# A nanobody against a nuclease domain and its leucine-bearing loop

A leucine in one of the target's loops marks this site, touched by both CDR1 and CDR3 of the starting nanobody. The target is the Phage-Barnase-EndoU-ColicinE5/D-RelE like nuclease 3 domain-containing protein. All structures and binding effects here are computed, and none has been tested by experiment.

Target sequence: MGSGYNGYMHTKGANERFKPKKLMNELRNSGVKYTEKDVVLVTKNYNGKLLWLEKGNELSGLEHIEMRHRNDFDANTNIQDLLMKILASKPLKHFSRKKGKELADIYLYKVNSKLYLVAYGDNGYIVSFYPYGEGGNYV

Starting nanobody: QVQLQESGGGLVQAGGSLRLSCAASGNISLSFNTGWYRQAPGKEREFVAAIFLFDDTDYADSVKGRFTISRDNAKNTVYLQMNSLKPEDTAVYYCASAGINYWGQGTQVTVSS

The predicted pose of the binder on its target:
Amino acid sequence: MGSGYNGYMHTKGANERFKPKKLMNELRNSGVKYTEKDVVLVTKNYNGKLLWLEKGNELSGLEHIEMRHRNDFDANTNIQDLLMKILASKPLKHFSRKKGKELADIYLYKVNSKLYLVAYGDNGYIVSFYPYGEGGNYV
Amino acid sequence: QVQLQESGGGLVQAGGSLRLSCAASGNISLSFNTGWYRQAPGKEREFVAAIFLFDDTDYADSVKGRFTISRDNAKNTVYLQMNSLKPEDTAVYYCASAGINYWGQGTQVTVSS
């Protein structure tokens, strides 16, 4: 049946937490191409880089994460909250994919003794996110 | 400006085959998550197939076993091999890539009975 995230995304508190006005203004002024109505998270990583997550589709974004990776998370995990916490930490490793102009690099994190993988690009677009481990060789 | 360019569409009889190609203009690599969508007249655009960073794939139920997505990183090209085509496969086919927030121009596939 339907996703609990639809109800979550419509709450007043979610906009203030996940889409603070200051960061949304920075995104609007950044010159990157994005679909404002589809933004579900804007945040900064530990270095102050602006990153954002869109509702997306089967290839990237929140729908992609839910479709391919939901079962890798604990059932009650809020993906947007966890992602903000993970990105605020320093990554263990950055796997650069510069064999040309790659759309995203891969970042590995260790937080609370768990490993996580986030894929995002130089422009700040978040492609994917999941706990890294057994069965985790996919994006 | 980055554009996704689809090619390989055409008219084919039911039971026939076509191979679609997707190329990106500019300096964009298609080695990341890339996929195919299609839209028939009067219908919403629907997912067809995806190939992900490490070459695992996913397909819509309606095309499993008949369509195969693949990639040639040396040519920066993604393909959709379409076999056992049915009139229901008639649509404009669009290539899409992760991180590119717009569609290609599409290629028409018409399957006659």

Numbering runs sequentially along each chain, without an antibody scheme. Each mutant is built on the best design so far, the parent.

## CDR2 at the helix, and the neighboring loops

The F52D/S97I mutant is predicted to be affinity-lowering. In CDR2, F52 lies against the target's helical H64 and R68. Aspartate trades that packing for a salt bridge to R68, while binder D56 loses its own and the pose shifts, so the two carboxylates may compete. Binder position 97 stays peripheral, though its share is not isolated.

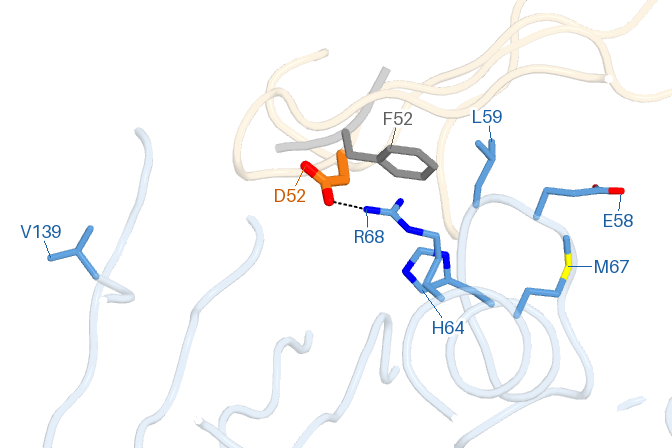
F52D near target H64, M67 and R68, with the old side chain gray, the new one orange and target residues blue. These views use one predicted model apiece and draw its polar contacts as dashes; the description keeps to bonds found in a majority of the models.

With S31Q and A50F, predicted affinity falls sharply. The parent's S31 hydrogen-bonds to target R97 and E102, and its A50 grazes the loop leucine, L59. Both replacements add bulk, but the mutant cannot be placed reliably, so crowding is only a guess.

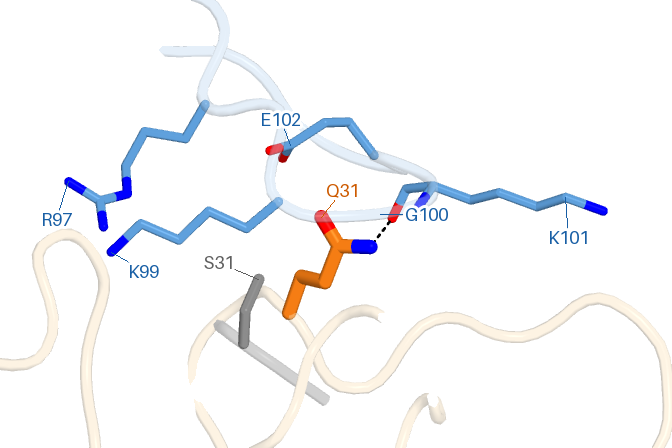
S31Q beside target R97, K101 and E102.

The call for F52D with A98I is that modeled binding is far down. The ring against the helix goes again, and a branched side chain replaces the CDR3 alanine resting on target L59. No dependable pose emerges to show what happens to either contact.

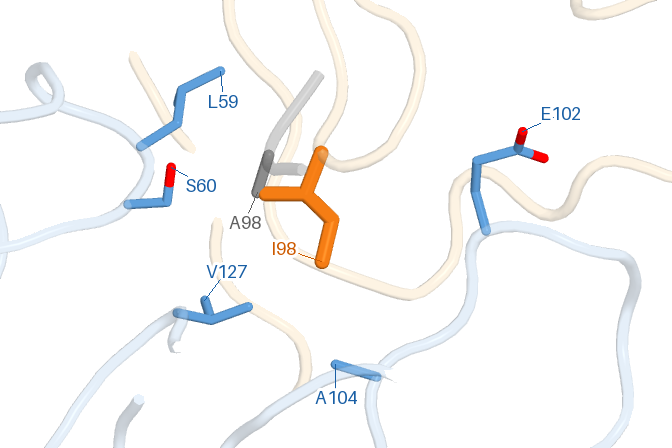
A98I with target L59, S60, A104 and V127.

## CDR1 and the edge of CDR3

N33V is predicted to be strongly affinity-lowering. Binder N33 both leans on target L59 and hydrogen-bonds to its backbone. Valine keeps the packing but has no polar side-chain group, which points to the hydrogen bond as the valuable part.

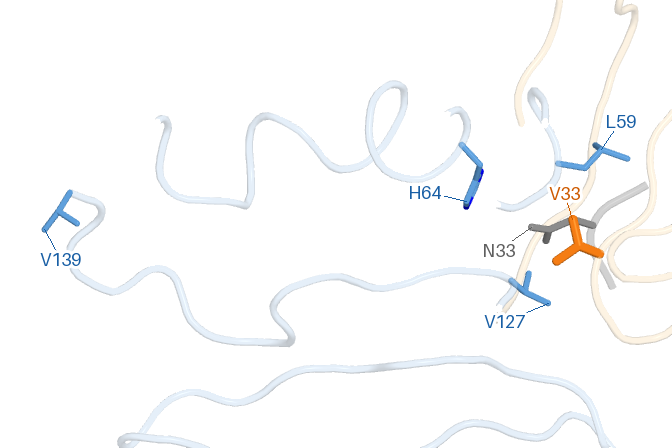
N33V with target L59, H64 and V127.

When the binder takes S29P, computed affinity holds about steady, and the parent stays. In CDR1, S29 makes a main-chain hydrogen bond with target K101 and rests against E102. Proline, which lacks an amide hydrogen, keeps neither contact and only brushes target R97 in a shifted pose. Those contacts appear dispensable here.

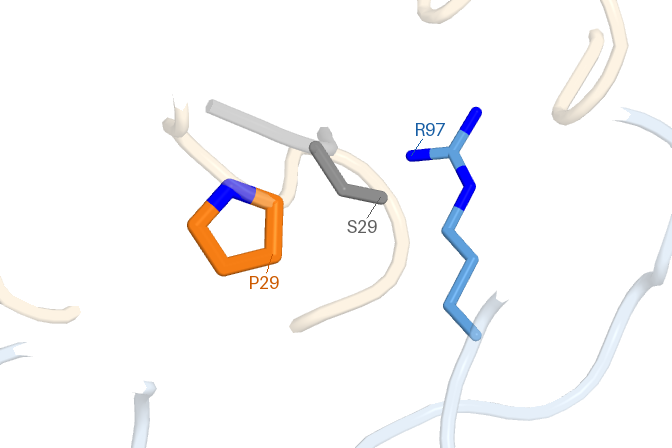
S29P near target R97, with the old binder laid onto the new pose.

For N101G, predicted binding is up, and this mutant becomes the parent. The CDR3 asparagine gives up a hydrogen bond to target T35, and glycine merely grazes target K33. The contacts do not explain the gain, although glycine may let the loop settle more comfortably.

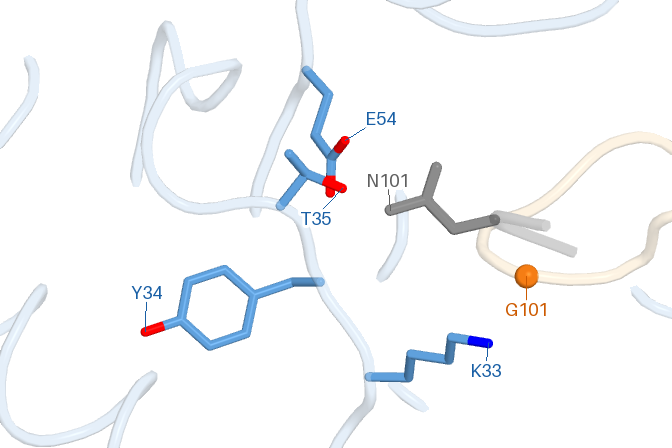
N101G beside target K33, Y34, T35 and E54.

On this parent, S29P is predicted to lower affinity. The serine now only skims target K101 and L103, and proline has no lasting contact. As the pose shifts, binder F32 leaves target R97 and V139 and meets G121, while binder F54 and A98 reach target I106 and V127, respectively. That exchange is apparently unfavorable.

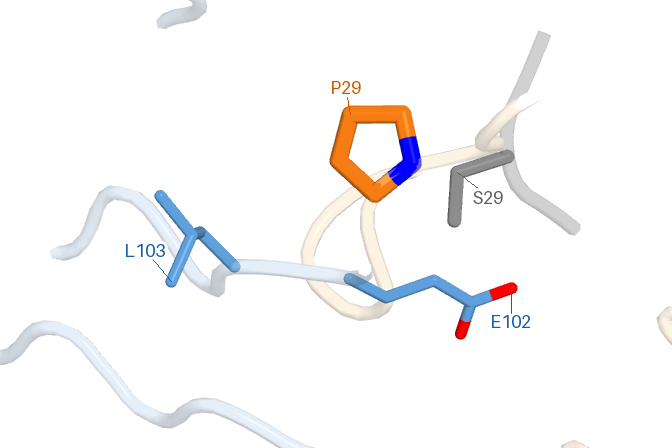
S29P near target E102 and L103, with the old binder superposed on the new pose.

With S31D, modeled affinity falls. A glancing contact with target R97 becomes a salt bridge, but binder F54 loses its packing against target Y138. The new ion pair may not repay that loss and the cost of desolvating a carboxylate.

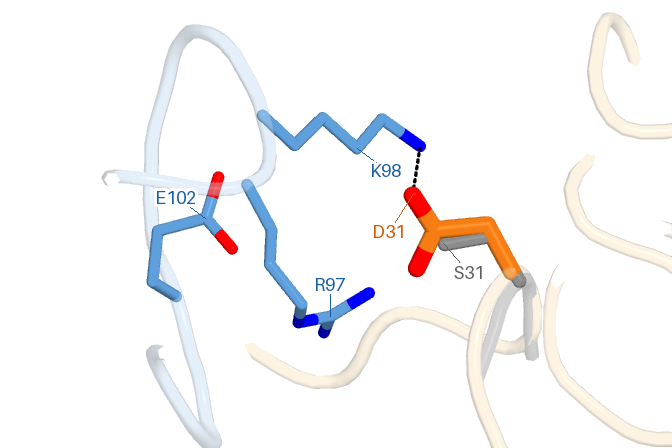
S31D with target R97, K98 and E102.

The prediction for N33G is that binding is far down. Glycine loses both the packing and the backbone hydrogen bond at target L59. Binder F32 and L53 also leave target V139, and new contacts from binder S29 and F52 evidently do not compensate. Since valine and glycine both lack the asparagine's amide, its hydrogen bond is the likeliest common factor.

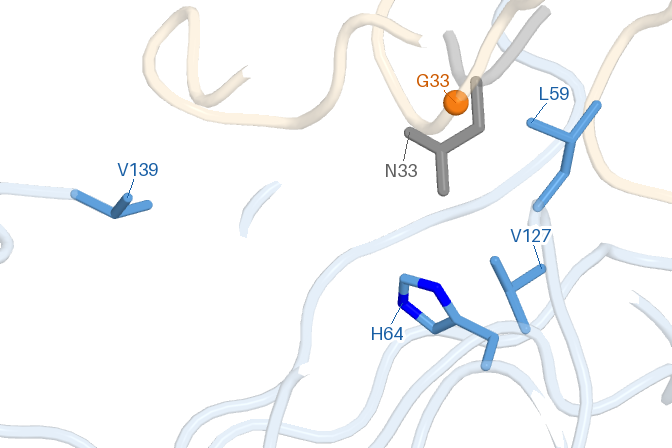
N33G with target L59, V127 and V139.

## The aromatic contacts and their surroundings

The F32M/F52S/F54M mutant is computed to be affinity-lowering. M32 keeps target A104 and V127 but drops R97 and V139. S52 leaves the helix, and M54 exchanges target N137 and Y138 for L103 while retaining V139. The pose also moves. Broad, rigid rings probably fit these surfaces better, but no single replacement can be blamed.

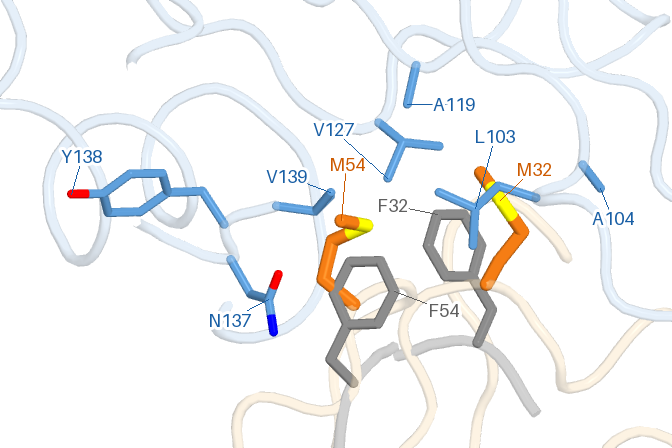
F32M and F54M among target L103, A104, V127, Y138 and V139.

When S31D comes with T34V, expected affinity falls. The aspartate forms a salt bridge and a backbone hydrogen bond with target R97, while binder position 34 only brushes target L59 before and after. The contacts offer no clear cause, but neither mutant that pairs D31 with this arginine improves on its parent.

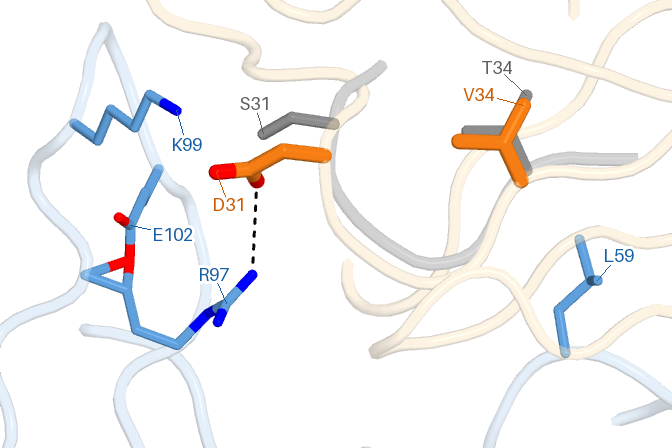
S31D and T34V with target L59, R97 and E102.

## The CDR2 and CDR3 flanks

For D58K with G99L, predicted binding is flat, and the parent is retained. In CDR2, the longer lysine packs against target M67, which aspartate hardly reaches. In CDR3, leucine loses the glycine's faint contacts with target S60 and Y125, and elsewhere binder F32 comes off target R97. Small gains and losses may cancel.

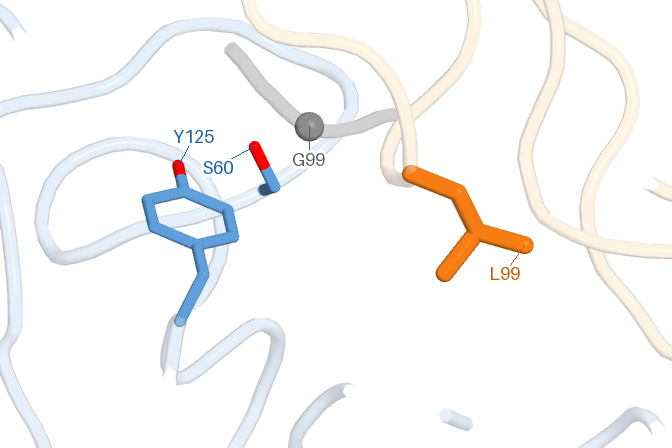
G99L near target S60 and Y125.

The F54Y/I100K mutant is predicted to be affinity-enhancing, and both replacements carry forward. Where I100 has no stable partner, the CDR3 lysine lies against target K33, Y34, E54 and Y125, hydrogen-bonds to T35 and forms a salt bridge with E54. Its methylenes suit the aromatic surfaces, and its charged tip suits the polar groups. Binder A98 also gains a backbone hydrogen bond to target S60 and packing against V127. Binder Y54 keeps target N137 and Y138 but loses V139. The lysine looks the likelier contributor, though it is never tested alone.

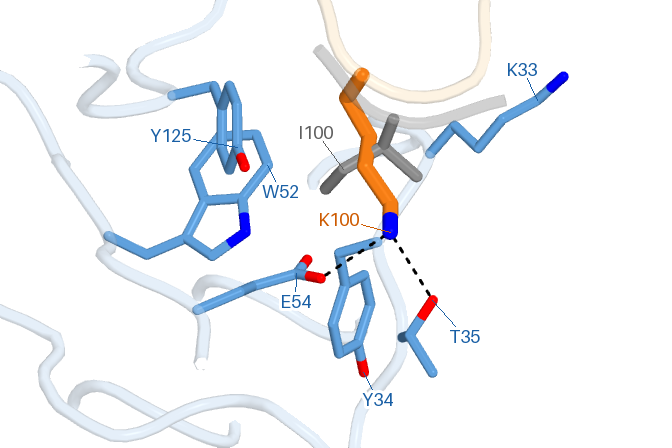
I100K among target K33, Y34, T35, E54 and Y125.

With S29P, D58K and G99L together, computed affinity rises, making this the parent. P29 rests on target L103, which serine only grazes, K58 again meets target M67, and L99 lightly touches target A104. Binder A98 moves its packing from target V127 to L59. These replacements were neutral or harmful earlier, so their benefit probably depends on one another or on the Y54/K100 background.

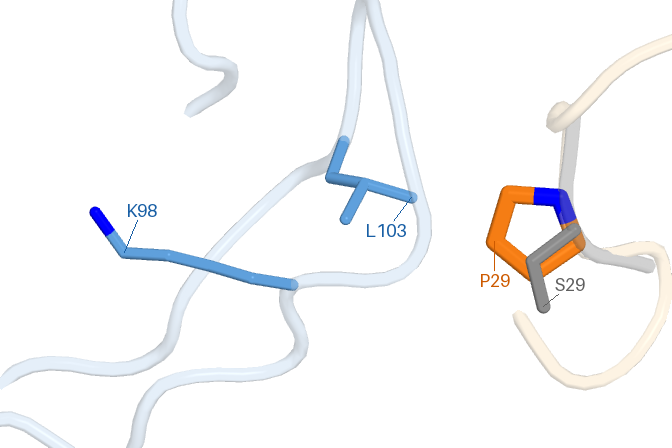
S29P beside target K98 and L103.

The call for A98F is that predicted binding is down. Phenylalanine keeps the backbone hydrogen bond to target S60 but leaves L59 for A104 and V127. Framework Y37 loses its packing against target N57 and its bond to the backbone of target E58, and binder Y54 comes off target Y138. The ring seems to gain its contacts by unsettling others.

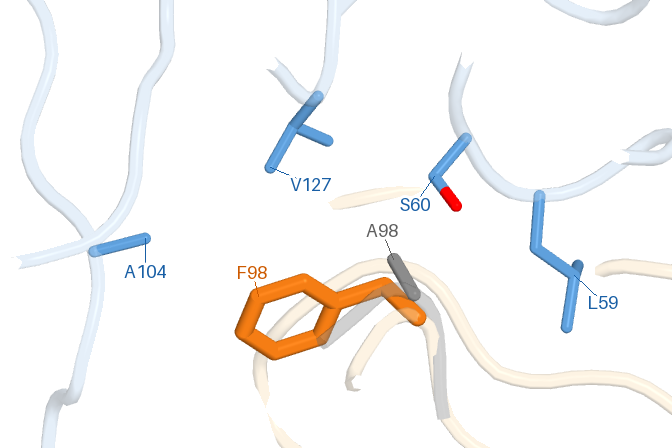
A98F with target L59, S60, A104 and V127.

## The whole interface

The best design carries S29P, F54Y, D58K, G99L, I100K and N101G. It is predicted to bind far better than the starting nanobody, with a confidently modeled interface.

Its sequence: QVQLQESGGGLVQAGGSLRLSCAASGNIPLSFNTGWYRQAPGKEREFVAAIFLYDDTKYADSVKGRFTISRDNAKNTVYLQMNSLKPEDTAVYYCASALKGYWGQGTQVTVSS

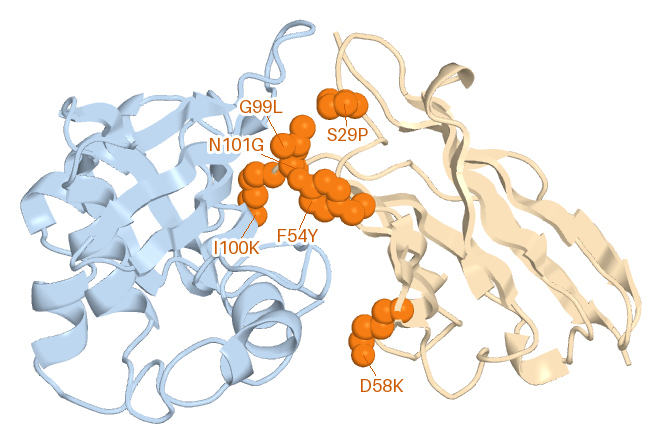
The whole final complex, target pale blue and binder pale orange, with side chains that differ from the start as orange spheres.

The predictions favor a binder that holds the target's N57–S60 loop closely, with asparagine at 33 bonding to the L59 backbone, a small alanine at 98, and framework Y37 and F47 against target E58. They favor aromatic side chains at binder 32, 52 and 54, facing the target's A104/V127 patch, helix and Y138, respectively, with binder D56 pairing with target R68. In CDR3 they favor glycine at 101 and, alongside Y54, a lysine at 100 that reaches target E54. Binder P29, K58 and L99 are favored only as a set on that background.

They disfavor removing the amide at binder 33, stripping the rings, enlarging position 98, and adding aspartate at 31 or 52, even where it forms a salt bridge.